# Fitting a nanobody to the strand face of a Nocardiopsis protein

The surface this nanobody covered was a stretch of beta strands, bordered by loops and a helix, on a DUF3558 domain-containing protein from Nocardiopsis. Exposed aromatic rings lay among acidic, basic and neutral polar side chains, and the binder met them with its three CDR loops and part of its framework. All structures and binding effects described here are computed estimates, untested by experiment.

Target sequence: MRGPGWAATAAAVVLVGGCSGEVELADRDSIDQFGVPALDLDAEHPCDLVPDATAVELGILHEDGSGSAQSDGNCYFTNRVDASVDVRVDRFDEDLATESAVAATVSAAFSGAEGREFASVEGYPGFTTAFPDSCDLLVATSDEHELFVQVSADDACDTAVEVARTVIANSPES

Starting nanobody: QVQLQESGGGLVQAGGSLRLSCAASGNNIRIITSGWYRQAPGKEREFVAAINFHAKASYADSVKGRFTISRDNAKNTVYLQMNSLKPEDTAVYYCASNGGRYWGQGTQVTVSS

Predicted complex (target, then binder):
Amino acid sequence: MRGPGWAATAAAVVLVGGCSGEVELADRDSIDQFGVPALDLDAEHPCDLVPDATAVELGILHEDGSGSAQSDGNCYFTNRVDASVDVRVDRFDEDLATESAVAATVSAAFSGAEGREFASVEGYPGFTTAFPDSCDLLVATSDEHELFVQVSADDACDTAVEVARTVIANSPES
Amino acid sequence: QVQLQESGGGLVQAGGSLRLSCAASGNNIRIITSGWYRQAPGKEREFVAAINFHAKASYADSVKGRFTISRDNAKNTVYLQMNSLKPEDTAVYYCASNGGRYWGQGTQVTVSS
Repeated sequence: MRGPGWAATAAAVVLVGGCSGEVELADRDSIDQFGVPALDLDAEHPCDLVPDATAVELGILHEDGSGSAQSDGNCYFTNRVDASVDVRVDRFDEDLATESAVAATVSAAFSGAEGREFASVEGYPGFTTAFPDSCDLLVATSDEHELFVQVSADDACDTAVEVARTVIANSPES
Repeated sequence: QVQLQESGGGLVQAGGSLRLSCAASGNNIRIITSGWYRQAPGKEREFVAAINFHAKASYADSVKGRFTISRDNAKNTVYLQMNSLKPEDTAVYYCASNGGRYWGQGTQVTVSS
């Protein structure tokens, strides 16, 4: 397994129903180790994850409520001036997954890429990767689902987190 | 899982051009953001360019105007066209996807003066 070779921390895990206090952050592989419920994200209707009124308030949708579109499992928002956002839910394939979405997200968060930072969004584990004019945010919301938010805007990482907060608030528990 | 494979590196004279490719393979490939990083000997890995699903690109200042990133979503492939190459562009070039969730093994670019 290609673990984070740059992380010196190793933890033995006794998996007894998600005792999060016994597992180091970098070694967590289950959503219940973060003390939050698994969410049932709507991967088929990603535009419904961010209500239009909220998208206008966030500055990612044009003030007349137009400028969102869904294609190929991705929702695109734009204010048609200087901001755009892509929202997508990725499902981890049980046939090929040797690790959970949580483990994959946490492992990537600590891989050491430039601009990469661990992020906690309402207690859900994720990471941001900052670029000069944009930011990617990935958040594990269950053992099987990862929310992806890409923002092109000023203050892009802050906007990405606020979008993810909105998605979490609108998603039912599994 | 997802594997990224770079190609197109090599030796080129200053002022020349190269085109790098990054092909993604694996089941359930969902690549939204792709990017290029580079690392010269003795230096930290630095950002070069990124492109989102809608082909909006972002570049490091040192390569603006000389490098162009593009993508072909049907092929899950991202390209870096490198023009007007300089010796200081010499590095191993890595592709990364979805904010660096996936990484390639790197391809060497050497620009001779």

Residues are numbered sequentially along each chain, without an antibody numbering scheme. Each candidate was built from, and compared with, the best design up to that point, called the parent sequence.

## Around the target's Phe131

The first candidate put arginine in place of the binder's Thr33, and its predicted binding outlook was strongly negative. This CDR1 threonine had rested against the target's Phe131 and Asp136 and hydrogen-bonded to the aspartate. With arginine, the model found no reliable binding arrangement. A positive charge looks attractive beside an aspartate, but the long side chain probably did not fit where a short one had.

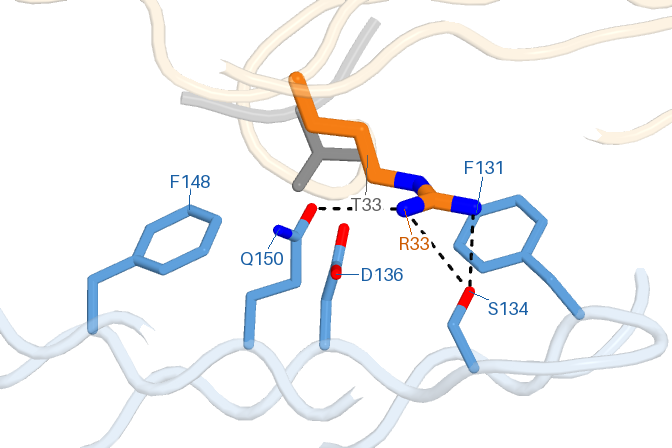
Arginine in place of Thr33 near the target's Phe131 and Asp136, with the old side chain gray, the new one orange and target residues blue, as in all close-ups. Throughout, dashed lines are the polar contacts of just the one model drawn; the text counts only contacts that most of the models share.

With tyrosine in place of Ser58 and glycine in place of Asn98, computed affinity fell far below the parent's. Ser58, in CDR2, had only grazed the target's Pro132 and Asp133, while Asn98, in CDR3, had leaned on its Phe148. The complex became too uncertain to read, and either change could have been responsible.

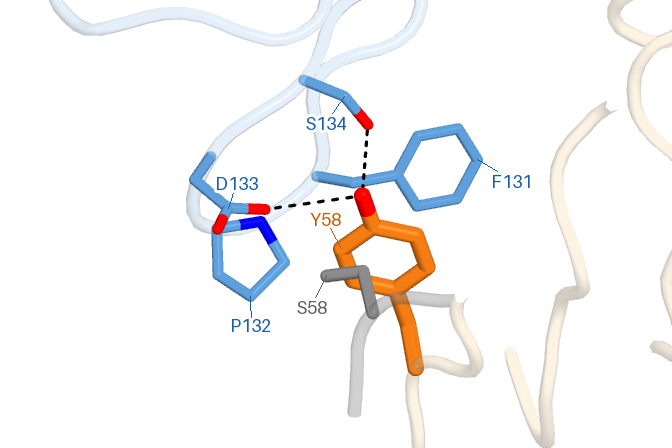
Tyrosine in place of Ser58, beside the target's Phe131, Pro132, Asp133 and Ser134.

Tyrosine in place of Ser58, on its own, was predicted to weaken binding. The drop was smaller than for the pair, suggesting that glycine at 98 had added a cost. Again no dependable placement emerged, so it was unclear why this parent took poorly to a large ring where serine had made so little contact.

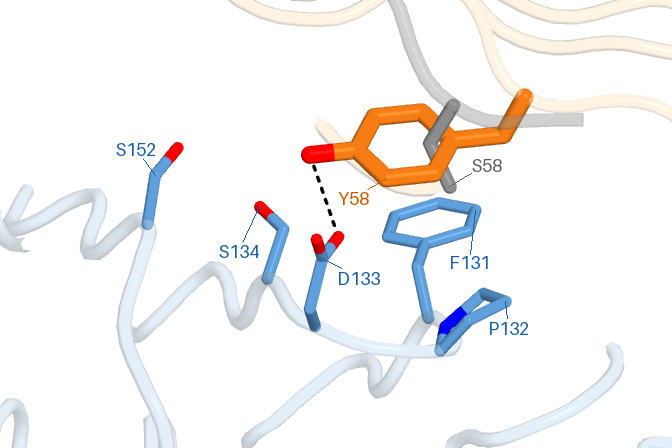
Tyrosine in place of Ser58, with the target's Phe131 to Ser134 and Ser152.

## The acidic rim and the central strands

Lysine in place of Phe53 made the nanobody a stronger predicted binder. The CDR2 phenylalanine had brushed the target's Asp72, and the lysine lay lightly against its Asn74 and Asp86. A flexible, positive side chain plausibly suited this acidic rim better than an oily ring did. Elsewhere, the binder's Ile32, His54 and Ser58 settled against the target's Gln150, Asp86 and Pro132, respectively, while Gly100 lost a backbone hydrogen bond to the target's Arg116. This candidate became the parent sequence.

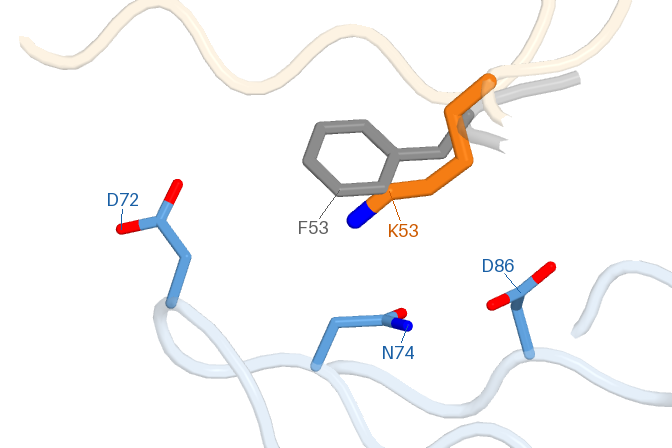
Lysine in place of Phe53, near the target's Asp72, Asn74 and Asp86.

Leucine in place of Ile32, together with proline in place of Lys56, brought no real change in modeled binding. Leucine kept isoleucine's contacts with the target's Arg88 and Phe148 but traded Asp86 and Gln150 for Asn74. Proline gave up the lysine's contact with the target's Ser152. Both changes seemed tolerable, unless their effects canceled, and neither was kept.

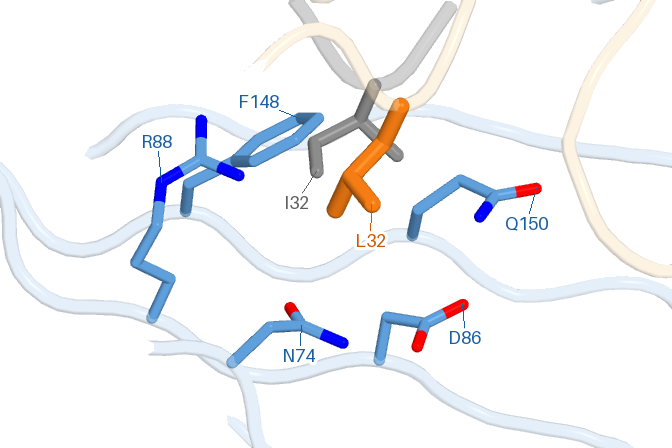
Leucine in place of Ile32, among the target's Asn74, Asp86, Arg88, Phe148 and Gln150.

For leucine in place of Asn98, the computed outlook was very poor. Asparagine had touched the target's Phe148, which might seem to invite a hydrophobic partner, yet the leucine variant could not be placed convincingly. The polar amide may have mattered to this site or to the shape of CDR3.

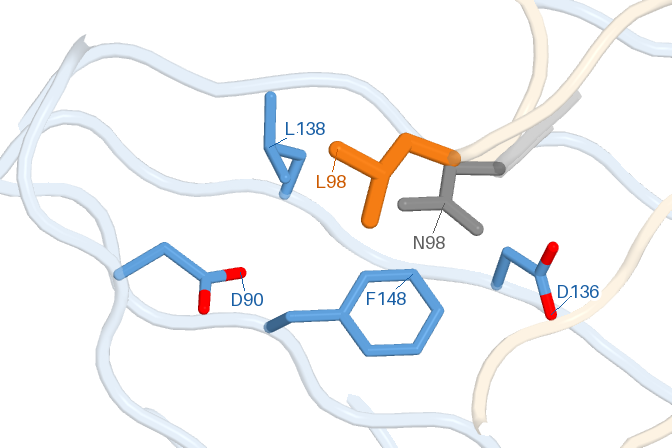
Leucine in place of Asn98, near the target's Asp90, Asp136, Leu138 and Phe148.

## CDR2 and its neighbors

When arginines stood in place of both Asn52 and Lys56, affinity declined steeply in silico. Arg52 pressed on the target's Gln150, which the asparagine had only skimmed, but Arg56 lost the contact with Ser152. The binder's Ile32, His54 and Ser58 gave up the packing they had gained with Lys53, and its Glu46 came close to the target's like-charged Glu114. New hydrogen bonds from the binder's Arg30 and Thr33 did not compensate. The pair seemed to have shifted the fit, though neither arginine could be singled out.

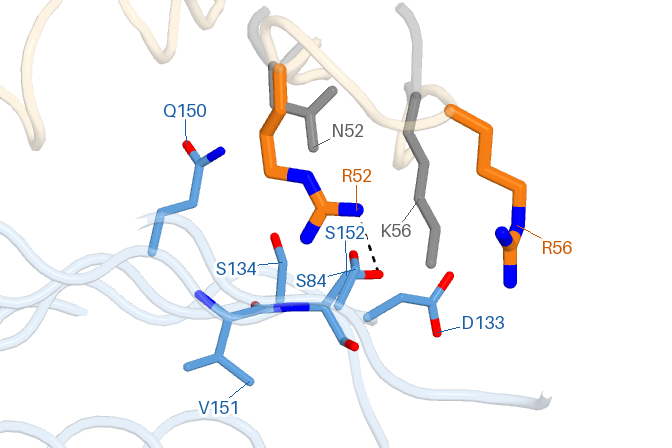
Arginines in place of Asn52 and Lys56, near the target's Ser134, Gln150 and Ser152.

Methionine in place of Tyr59 was expected to leave binding about as it was. Either side chain made only glancing contact with the target's Pro132, so this CDR2 position probably contributed little directly. The binder's His54 lost some packing against the target's Asp86 without evident cost, and the parent sequence stayed.

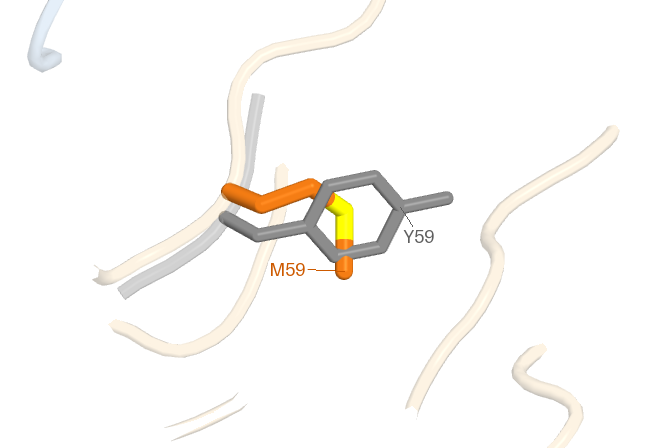
Methionine in place of Tyr59, with no target residue close enough to be drawn.

Lysine in place of Arg30, combined with isoleucine in place of Ser58, left a far weaker predicted binder with no trustworthy orientation. Arg30, in CDR1, had formed a salt bridge with the target's Asp90 while lying against Arg88 despite their shared charge. Ser58 had rested on the target's Pro132. Lysine retains the charge but lacks arginine's broad hydrogen-bonding tip, and isoleucine adds branched bulk with no hydroxyl. Either could have hurt.

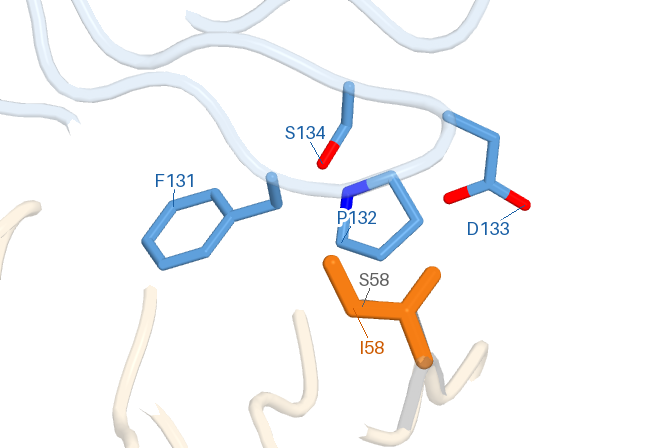
Isoleucine in place of Ser58, laid onto the parent's pose beside the target's Phe131 to Ser134.

Leucine in place of His54 was a large regression in the calculations, which yielded no credible complex. The histidine had done two jobs for CDR2, packing against the target's Tyr76 and hydrogen-bonding to its Asp86. Leucine can supply similar bulk but no side-chain hydrogen bond, a likely reason for the loss.

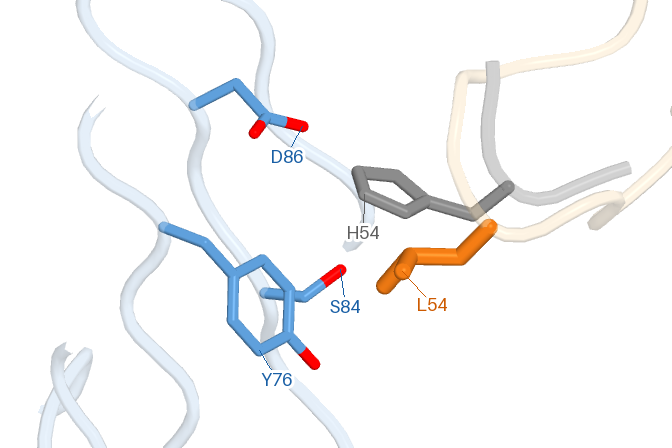
Leucine in place of His54, by the target's Tyr76, Ser84 and Asp86.

## CDR1 and CDR3 around the target's Phe148

The predicted outlook for leucine in place of Ile32 with valine in place of Gly100 was strongly unfavorable. Ile32 had sat on the central strands and Gly100 had lightly touched the target's Ala108 and Arg116, but the variant's position was unresolved. Since Leu32 had been tolerated in another pairing, suspicion fell on valine, whose branching next to the backbone might have strained CDR3. Valine was not tested alone.

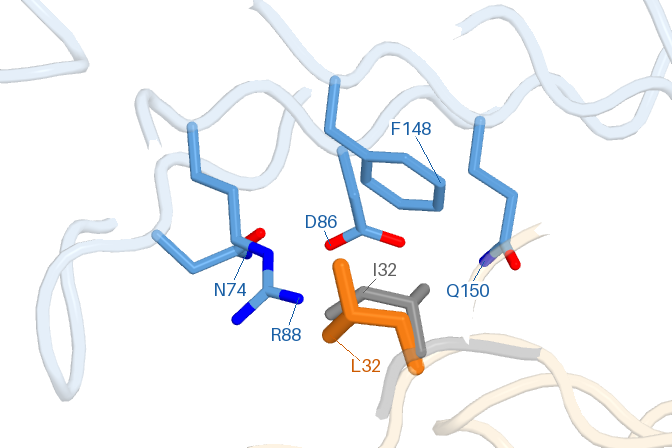
Leucine in place of Ile32, facing the target's Asn74, Asp86, Arg88, Phe148 and Gln150.

With leucine in place of Ile32 and threonine in place of Arg101, modeled affinity dropped sharply, and no clear binding mode remained. The CDR3 arginine had lain against the target's Phe92 and Leu138 and formed a salt bridge with Glu146. Threonine has neither that reach nor that charge, making it the likelier cause, although the pairing left this unproven.

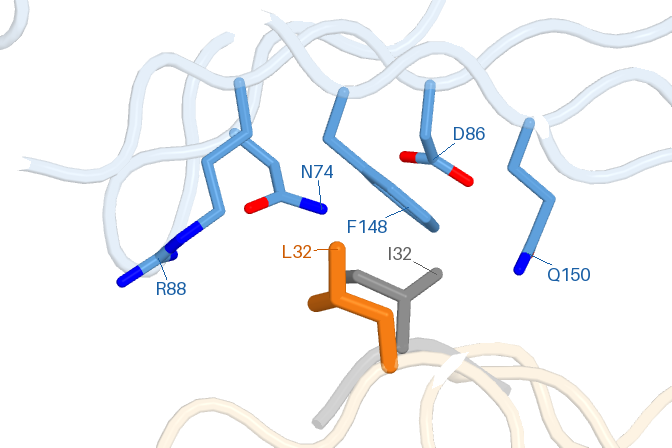
Leucine in place of Ile32, shown with the target's Arg88, Phe148 and neighboring residues.

Asparagine in place of Ile32 plus leucine in place of His54 was computed to weaken binding severely, again without a reliable placement. One change put a polar group where isoleucine had covered the target's Phe148, and the other removed the hydrogen-bond partner of its Asp86. Leu54 had already been very costly alone, so this said little about Asn32.

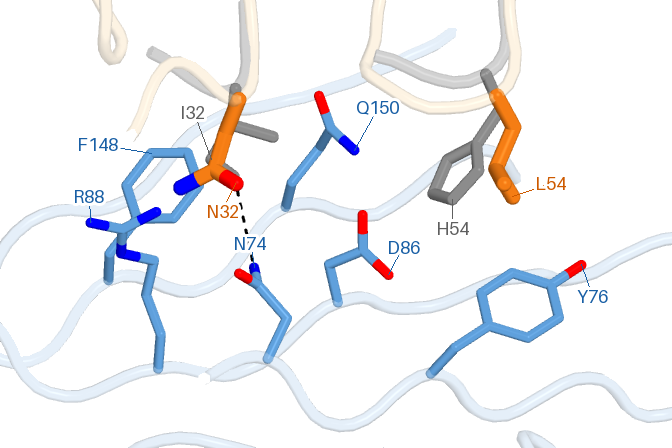
Asparagine in place of Ile32 and leucine in place of His54, near the target's Tyr76, Asp86 and Phe148.

Isoleucine in place of Asn98 produced a much weaker binder in the model. It touched the target's Leu138 instead of Phe148. Meanwhile the binder's Ile32 pulled away from the target's Asp86 and Gln150, His54 lost packing on Asp86, and the binder's Glu46 approached the target's Glu114. Together with the leucine result, this suggested that a branched hydrophobic residue at 98 disturbed the wider fit.

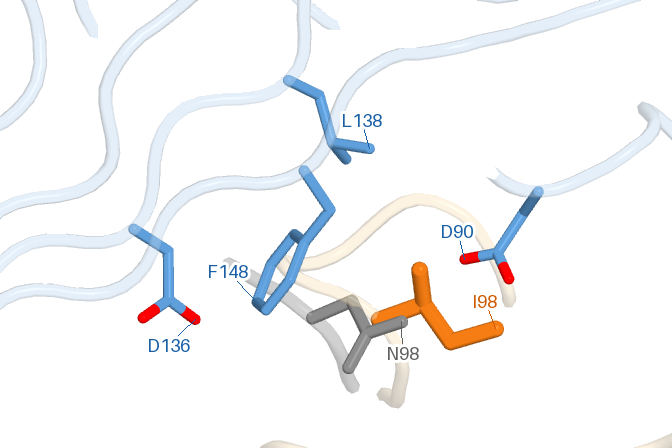
Isoleucine in place of Asn98, near the target's Asp90, Asp136, Leu138 and Phe148.

## The Phe131 patch and the interface edges

Tyrosine in place of Ser58, now on the parent carrying Lys53, was a predicted improvement. Where serine had rested on the target's Pro132, tyrosine lay against Ser134 and reached Ser152 with a hydrogen bond. The same change had been unfavorable in the starting design, which differed only at position 53, so Lys53 may have seated CDR2 in a way that accommodated the ring. This candidate became the parent sequence.

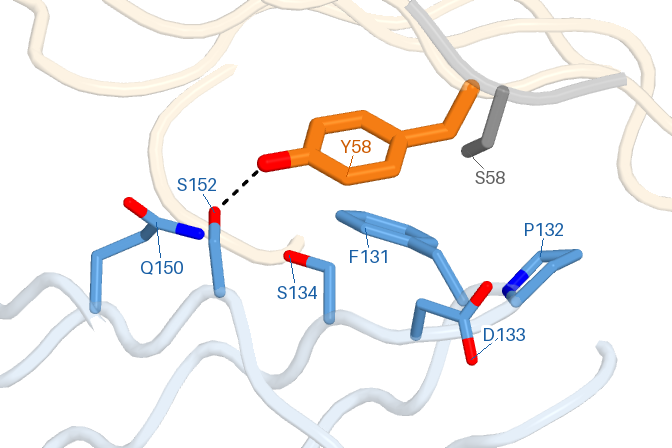
Tyrosine in place of Ser58, with the target's Phe131, Pro132, Ser134 and Ser152.

Isoleucine in place of Lys56 with phenylalanine in place of Gly100 had a positive computed outlook. Ile56 let go of the target's Ser152 and found no lasting partner. Phe100 spread over the target's Thr129, Phe131 and Asp136, and its backbone hydrogen-bonded to Arg116, which glycine had only grazed in the parent. The binder's Tyr58 also gained contact with Phe131, and Arg30 formed a salt bridge with the target's Asp90, while Ile32 and Asn98 shed some packing. The new ring offered the most visible explanation, but neither change was isolated. Both were carried forward.

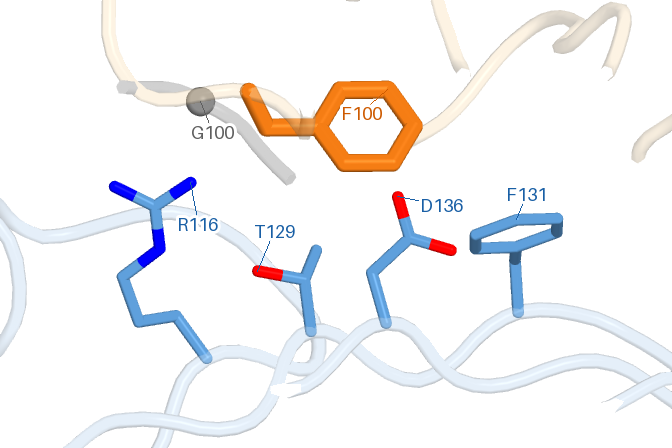
Phenylalanine in place of Gly100, with the target's Arg116, Thr129, Phe131 and Asp136.

With serine in place of Ile31, affinity in silico fell well below the parent's. This CDR1 isoleucine had hardly met the target, just brushing Asp72. Serine gained a hydrogen bond to the target's Arg88, while the binder's Phe100 lost contact with Asp136. Those contacts did not explain so large a drop; isoleucine may have been supporting the loop's own shape.

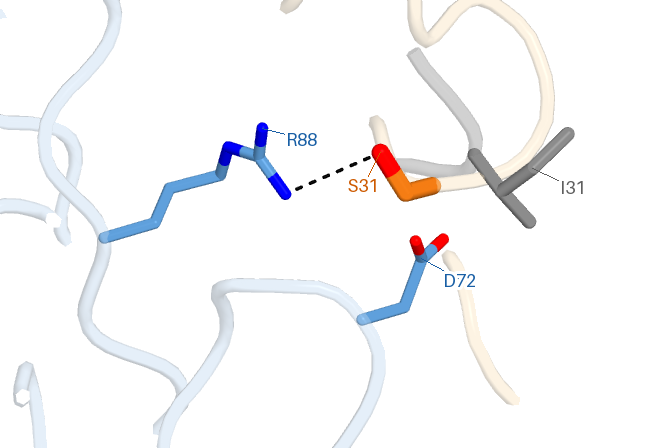
Serine in place of Ile31, near the target's Asp72 and Arg88.

Tryptophan in place of Asn52 was predicted to weaken binding greatly, and the model could not settle on a complex. Asparagine had sat in light contact with the target's Gln150 and Ser152. As the earlier arginine pairing had hinted, there was probably little room here for a large side chain.

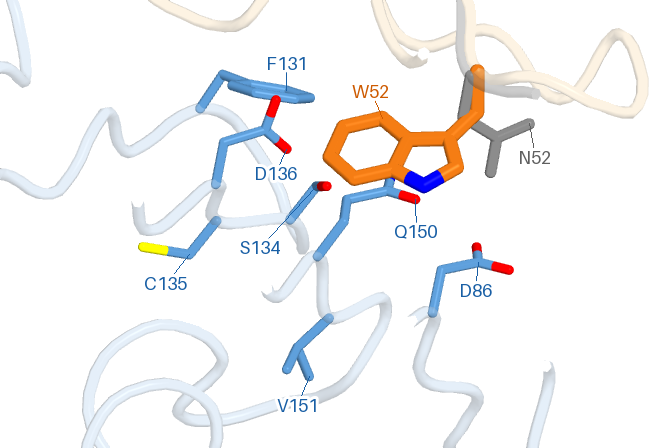
Tryptophan in place of Asn52, laid onto the parent's pose near the target's Phe131, Ser134, Asp136 and Gln150.

## The assembled interface

The best design overall carried lysine in place of Phe53, isoleucine in place of Lys56, tyrosine in place of Ser58 and phenylalanine in place of Gly100. Its predicted binding was far better than the starting nanobody's, and its interface was modeled with confidence.

Final nanobody: QVQLQESGGGLVQAGGSLRLSCAASGNNIRIITSGWYRQAPGKEREFVAAINKHAIAYYADSVKGRFTISRDNAKNTVYLQMNSLKPEDTAVYYCASNGFRYWGQGTQVTVSS

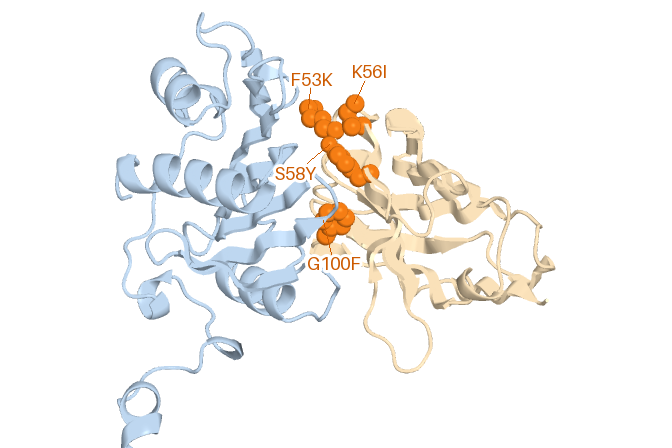
The final complex, with the target pale blue, the binder pale orange and the side chains that differ from the start as orange spheres.

## What this target wants from a binder

The predictions favored surrounding the target's Phe131 with aromatic rings, from the binder's Phe47, Tyr58 and Phe100, alongside the small Ala50 and Thr33. Tyr58 helped only once Lys53 was present, and Phe100 was favored in combination with Ile56. The binder's hydrophobic Ile32 covered the target's Phe148, and its framework held Ala113 and Glu114.

The target's acidic residues each called for a partner of suitable reach. In the final model, the binder's Thr33 and His54 hydrogen-bonded to Asp136 and Asp86, respectively. Lys53 formed a salt bridge with the target's Asp72, Arg30 with Asp90 and Glu146, and Arg101 with Glu146. Binder positions 56 and 59 looked more forgiving.

The predictions argued against long or bulky side chains at binder positions 33 and 52, leucine at 54, branched hydrophobic residues at 98 and serine at 31. Less certainly, because these changes came in pairs, they also favored keeping the arginines at 30 and 101 and avoiding valine at 100.